Shaping a minibinder against alanine acetyltransferase

A methionine on a surface loop is the most distinctive residue of this site on alanine acetyltransferase from Alphaproteobacteria. The site also takes in several strands and parts of two helices, and the binder was a helical protein of 66 residues. Nothing was measured at the bench: every structure and every outcome here was computed.

Target sequence: MKVRPAGLPDLEILETLHSRCFPDEPWSAAAFGRLLETMGVFVFLAATDPKDRPGDSQADGASLPVGFVMVRVAAGEAEIITLGVEPATRGRGAGALLLRAALEMARTAGAEAMFLEVAEDNAAAKRLYRHHEFAEIGRRPNYYRRIDGFISALVMKLELFQVNTNQS

Starting binder: DDEFDEIIFEFLKRMMKRVKRGDDSDLRELLKILYRMLSNVDNSEIREMIKEIINKAKSILAQNDQ

In the starting model, the binder's first helix ran past the target's Glu104, Met105, Pro5, Phe44 and Phe42, while its second lay against the target's Met39 and Thr108 to Gly110. Each round altered the current lead, meaning the best design up to that point.

Round 1. R18I replaced an arginine on the binder's first helix that hydrogen-bonded to the backbone of the target's Leu36. Predicted affinity turned out higher, and the variant became the current lead. Ile18 packed against the target's Glu37 and Met39, while the binder's Arg14 moved its hydrogen bond from the backbone of target Ala6 to that of Leu36. The binder's Phe4 and Ile8 also picked up the target's Thr108 and Met105, respectively. Isoleucine probably made a better partner for the greasy methionine, with another arginine covering the polar contact.

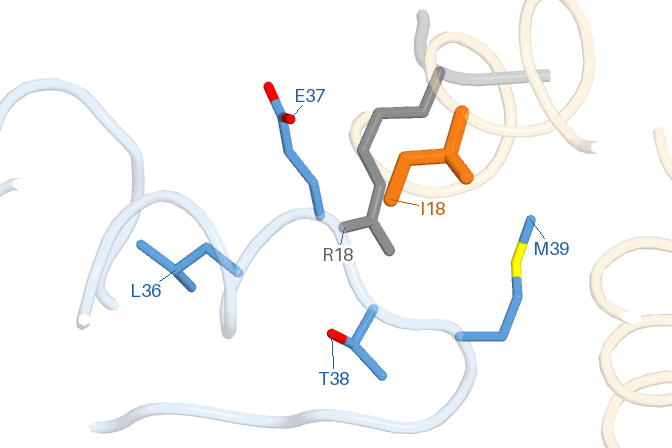
R18I beside the target's Leu36, Glu37 and Met39, with the old side chain gray, the new one orange and target residues blue. In every panel, a dashed line is a polar contact in that particular model; some don't hold up in repeat predictions, and the text doesn't count them.

Round 2. I33V shortened a residue on the binder's second helix that only grazed the target's Met39, Gly40, Val73 and Ala109. The variant was predicted to engage the target about as strongly as the current lead, and was not kept. Val33 settled against Val73, suggesting that either branched hydrophobic side chain could serve here.

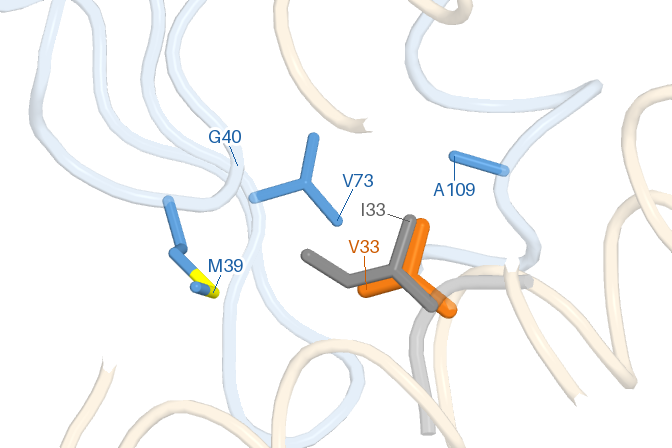
I33V with the target's Met39, Gly40, Val73 and Ala109.

Round 3. L30Q changed a second-helix leucine that rested on the target's Met39. Introducing it sharply lowered the predicted affinity, and it was dropped. The model could no longer place the binder reliably, so there were no new contacts to read. Most likely a polar amide was a poor substitute for leucine against the methionine, though the binder's own packing may also have suffered.

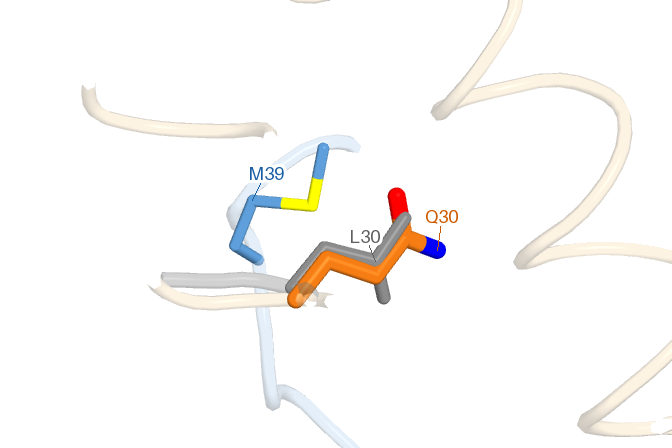
L30Q and the target's Met39.

Round 4. E29M replaced a second-helix glutamate that lay against the target's Ala74 and hydrogen-bonded to the backbone of Ala75. With it in place, predicted binding was far weaker than for the current lead, which stood. No dependable bound arrangement emerged. A long nonpolar side chain may be ill suited to the backbone groups where this target strand turns into a loop, but that remained a guess.

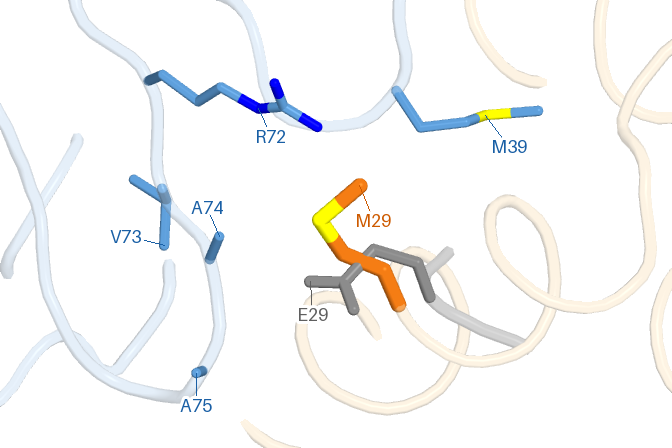
E29M near the target's Val73, Ala74 and Ala75.

Round 5. F11Q swapped out a first-helix phenylalanine that packed against the target's Phe42 and Met105. Computed affinity came out lower, and the swap was discarded. Gln11 still reached Phe42 and now touched target Pro5, but it lost Met105. The binder's Met15 gained Phe42, while Phe4 and Ile8 lost the contacts they had acquired in round 1. The ring had probably filled this hydrophobic patch and seated the helix in a way glutamine could not.

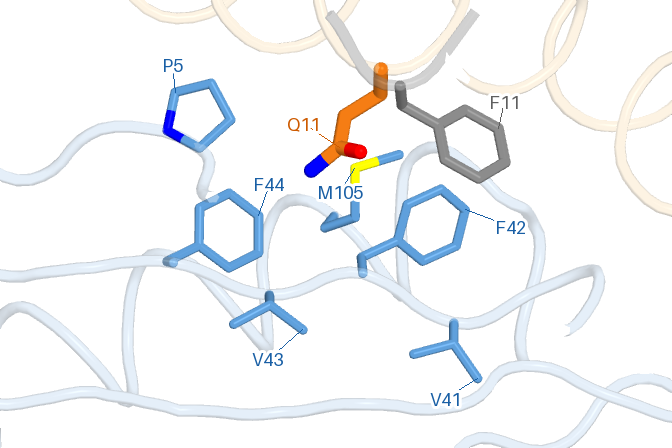
F11Q among the target's Pro5, Phe42, Phe44 and Met105.

Round 6. F4M altered a residue near the start of the binder's first helix that lay on the target's Glu104, Met105 and Thr108. The variant engaged the target more strongly in the prediction and became the current lead. Met4 kept Glu104 and Met105 but gave up Thr108, as did the binder's Met37. Meanwhile the binder's Ile7 reached Met105, and its Glu6 reached target Pro5. A flexible side chain may have let the helix settle more comfortably than a rigid ring had.

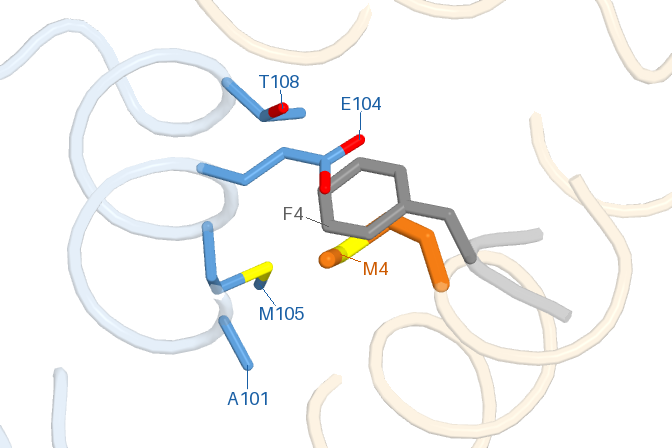
F4M against the target's Glu104, Met105 and Thr108.

Round 7. E10R and E29I came together. The binder's Glu10 had rested on the target's Pro5, and Glu29 still met target Ala74 and the backbone of Ala75. Introducing the pair greatly reduced the predicted affinity, and neither was retained. The complex was too uncertain to interpret. Isoleucine at 29 recalled the methionine of round 4, and arginine at 10 may have brought positive charge near the target's Arg4, but the two effects could not be separated.

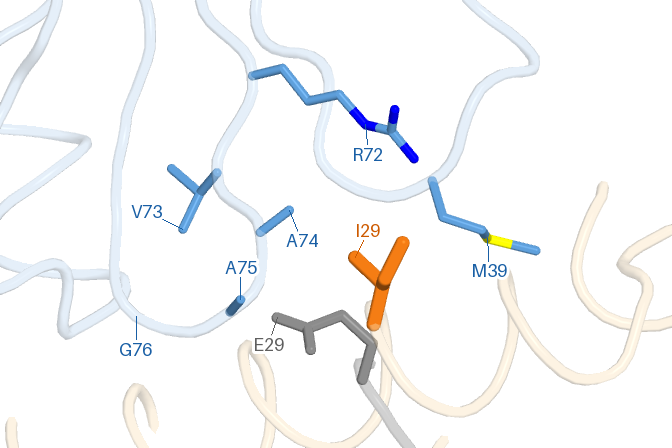
E29I beside the target's Val73, Ala74, Ala75 and Gly76.

Round 8. L30Q was tried again, now on the lead carrying Met4, where the binder's Leu30 still lay on the target's Met39. With glutamine there, modelled binding was far weaker, and the leucine stayed. Once more the binder found no trustworthy position. The same result in two backgrounds strengthened the case for a hydrophobic residue here.

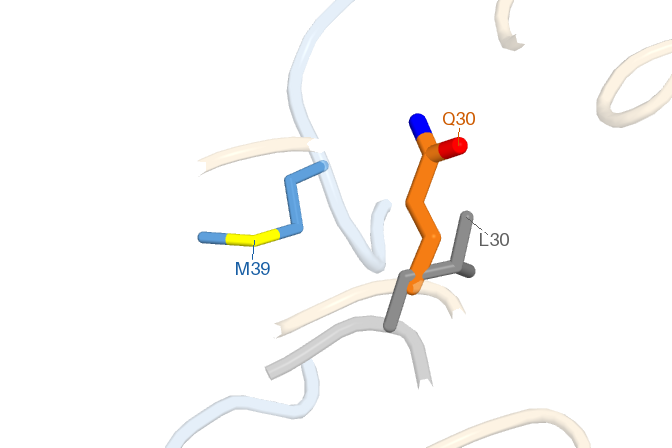
L30Q next to the target's Met39.

Round 9. R14N shortened a first-helix arginine that leaned on the target's Leu36 and hydrogen-bonded to the backbones of Leu36 and Val41. Predicted affinity turned out essentially unchanged, and the current lead remained. Asn14 made no lasting contact with the target, and the binder's Glu6 slipped off target Pro5. The arginine's hydrogen bonds apparently added little, perhaps because water could satisfy the same backbone groups.

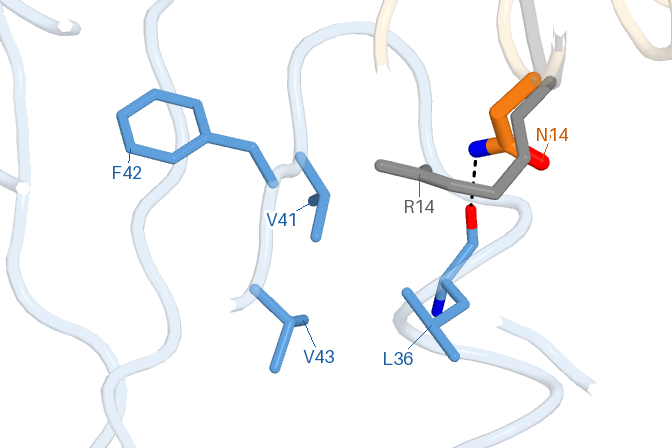
R14N with the target's Leu36, Val41 and Phe42.

Round 10. D1S changed the binder's first residue, an aspartate ahead of the first helix that sat near the target's Glu104. The variant was computed to engage the target more strongly than the current lead, and took its place. Ser1 made no persistent contact, so the gain probably came from removing repulsion between two negative charges.

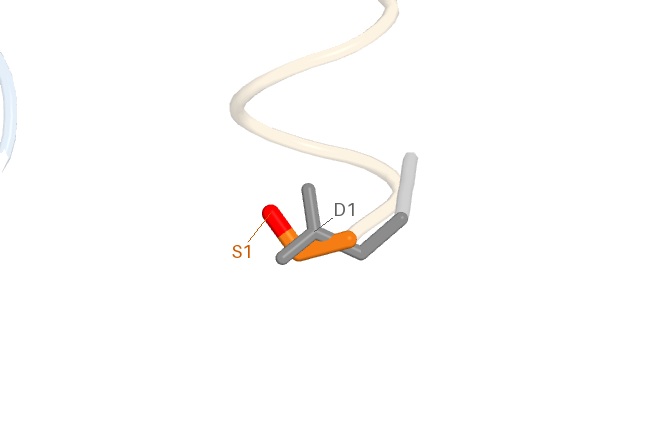
D1S, with no target residue close enough to be drawn.

Round 11. I7L and E10F changed neighbouring turns of the binder's first helix. Ile7 had packed on the target's Pro5, Phe44 and Met105, and Glu10 on Pro5 alone. Introducing both raised the predicted affinity by a large margin, and the pair was carried forward. Leu7 kept Pro5 and Phe44 and traded Met105 for target Arg4, while Phe10 spread across target Pro5, Ala6 and Gly7. The binder's Glu6 left Pro5, and its Arg14 lost the bond to target Val41. An aromatic face plausibly suited the proline and the small residues after it, but neither swap was tested alone, so the credit belonged to the pair.

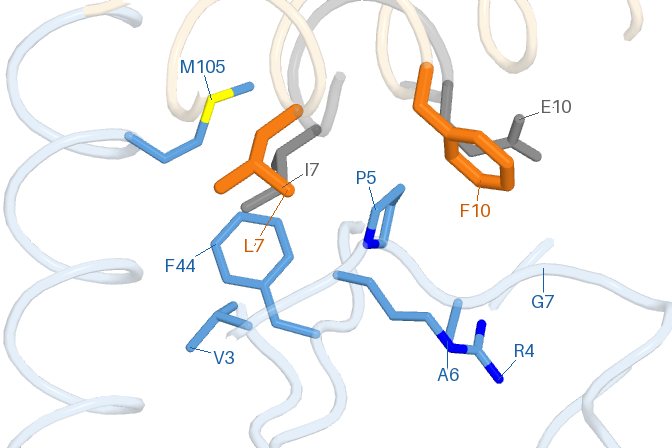
I7L and E10F over the target's Arg4, Pro5, Ala6, Gly7 and Phe44.

Round 12. A57M enlarged an alanine on the binder's third helix that had no regular contact with the target. With it in place, predicted binding was weaker than for the current lead, and it was set aside. Met57 stayed clear of the target too, though the binder's Phe11 lost touch with target Val41. The contacts hardly explained the drop; the extra bulk may have disturbed the binder's own helix packing.

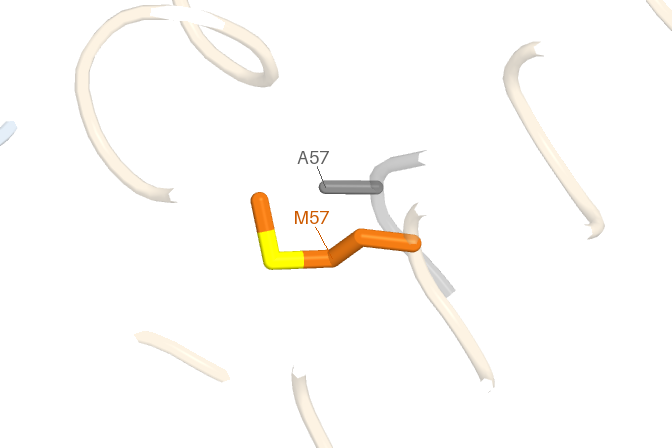
A57M, with no target residue near enough to appear.

Round 13. K17R and N40R were made together. The binder's Lys17, on the first helix, had no settled target contact, while Asn40, on the second, lay against target Thr108 and hydrogen-bonded to the backbones of Arg107 and Thr108. Computed affinity came out about the same, and neither swap was adopted. Arg17 also stayed off the target. Arg40 kept the packing and the bond to Arg107 but lost the bond to Thr108, so this helix end seemed to accept either polar side chain.

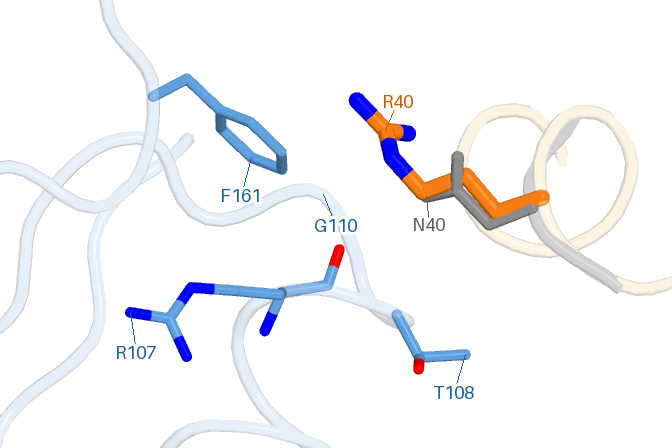
N40R beside the target's Arg107, Thr108 and Gly110.

Round 14. K17R was paired with E29S, changing that same free lysine and the binder glutamate that met the target's Ala74 and Ala75. The variant was expected to engage the target about as strongly as the current lead, which stayed. Arg17 again found no partner, and Ser29 only brushed target Val73, Ala74 and Ala75. The binder's Arg14 regained its bond to target Val41. Glutamate's hydrogen bond looked dispensable, unless the two swaps had offset each other.

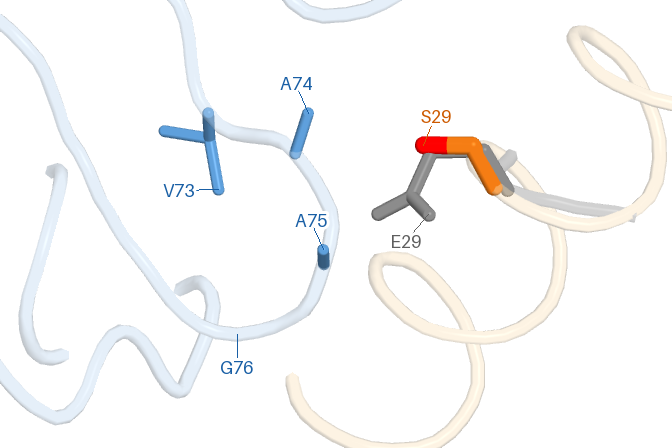
E29S with the target's Val73, Ala74, Ala75 and Gly76.

Round 15. E29S was made alone, removing the binder glutamate's contacts with target Ala74 and Ala75. Introducing it left the predicted affinity about level, and it was not taken forward. Ser29 merely skimmed the two alanines. Since this lead could spare the hydrogen bond, the trouble with methionine in round 4 more likely came from adding nonpolar bulk than from losing glutamate.

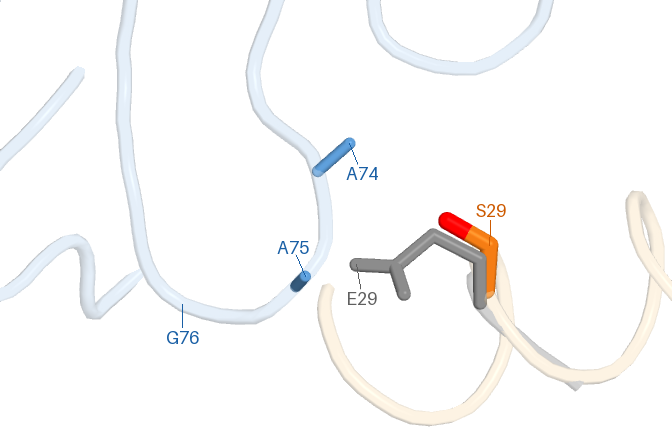
E29S near the target's Ala74, Ala75 and Gly76.

Round 16. K17R was made alone, at a first-helix position with no stable target contact. With it in place, modelled binding was about the same, and the current lead held. Arg17 stayed out of the interface, as suited an exchange of one positive side chain for another. The bond from binder Arg14 to target Val41 returned without evident benefit.

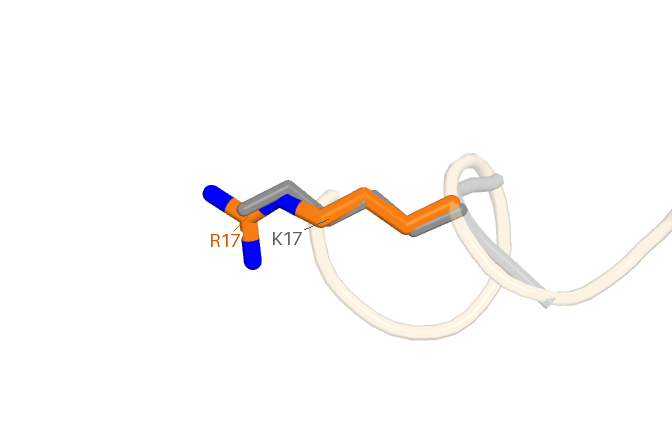
K17R, with no target residue within drawing range.

Round 17. E29S was combined with M37F. The binder's Glu29 had met target Ala74 and Ala75, and Met37, on the second helix, had packed against target Thr108 and Ala109. Predicted affinity turned out roughly unchanged, and both swaps were left behind. Ser29 made only glancing contacts. Phe37 kept the methionine's partners and added target Met105, and the binder's Arg36 reached Ala109, but its Asn40 lost hold of target Arg107 and Thr108. The gains and losses may have cancelled.

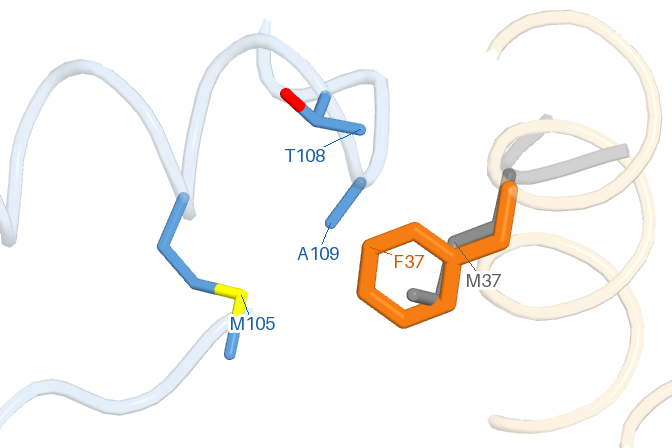
M37F against the target's Met105, Thr108 and Ala109.

Round 18. E29S and I33V trimmed two second-helix residues, the glutamate beside target Ala74 and Ala75 and the isoleucine now resting on target Val73. The variant was predicted to engage the target about as strongly as the current lead, and did not replace it. Ser29 lay only loosely against the alanines, and Val33 kept Val73, in keeping with each swap's behaviour alone.

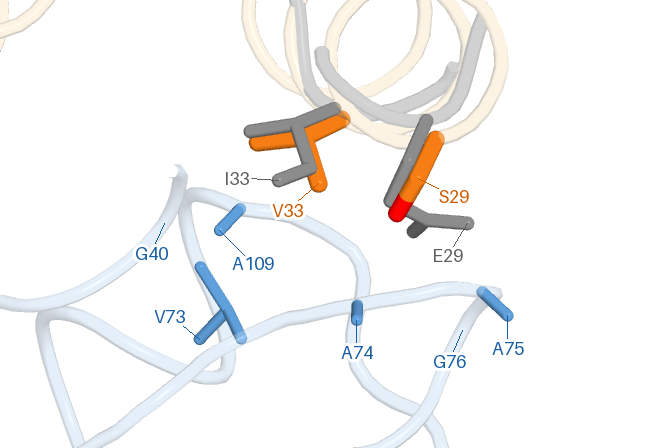
I33V and E29S beside the target's Val73, Ala74, Ala75 and Ala109.

The best design overall was the one from round 11, carrying D1S, F4M, I7L, E10F and R18I. Its interface was modelled with confidence, and its predicted binding was far stronger than that of the starting binder.

Final binder: SDEMDELIFFFLKRMMKIVKRGDDSDLRELLKILYRMLSNVDNSEIREMIKEIINKAKSILAQNDQ

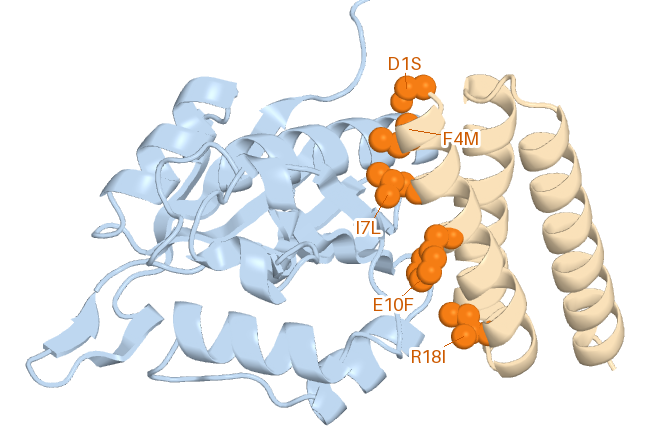
The whole final complex, with the target pale blue, the binder pale orange and side chains that differ from the start as orange spheres.

For this target, the predictions favored hydrophobic cover over two main regions. Around the target's Met39, they favored binder Leu30 and Ile18, with Met15 and Asp26 alongside. Across the target's Pro5, Phe44 and Met105, they favored Met4, Phe11 and the pairing of Leu7 with Phe10, with Ile8 also in contact. Along the second helix, isoleucine or valine served at binder position 33 against target Val73, and methionine or phenylalanine at 37 against Thr108 and Ala109.

Polar contacts at the edges were more negotiable: arginine or asparagine served at binder positions 14 and 40, and glutamate or serine at 29. The final model also showed salt bridges from binder Arg14 and Arg21 to target Glu37, though their worth was not tested in that design. The predictions argued against glutamine at binder positions 11 and 30, a bulky nonpolar residue at 29, a negative side chain at position 1 near the target's Glu104, and methionine in place of the small Ala57, even though it lay away from the interface.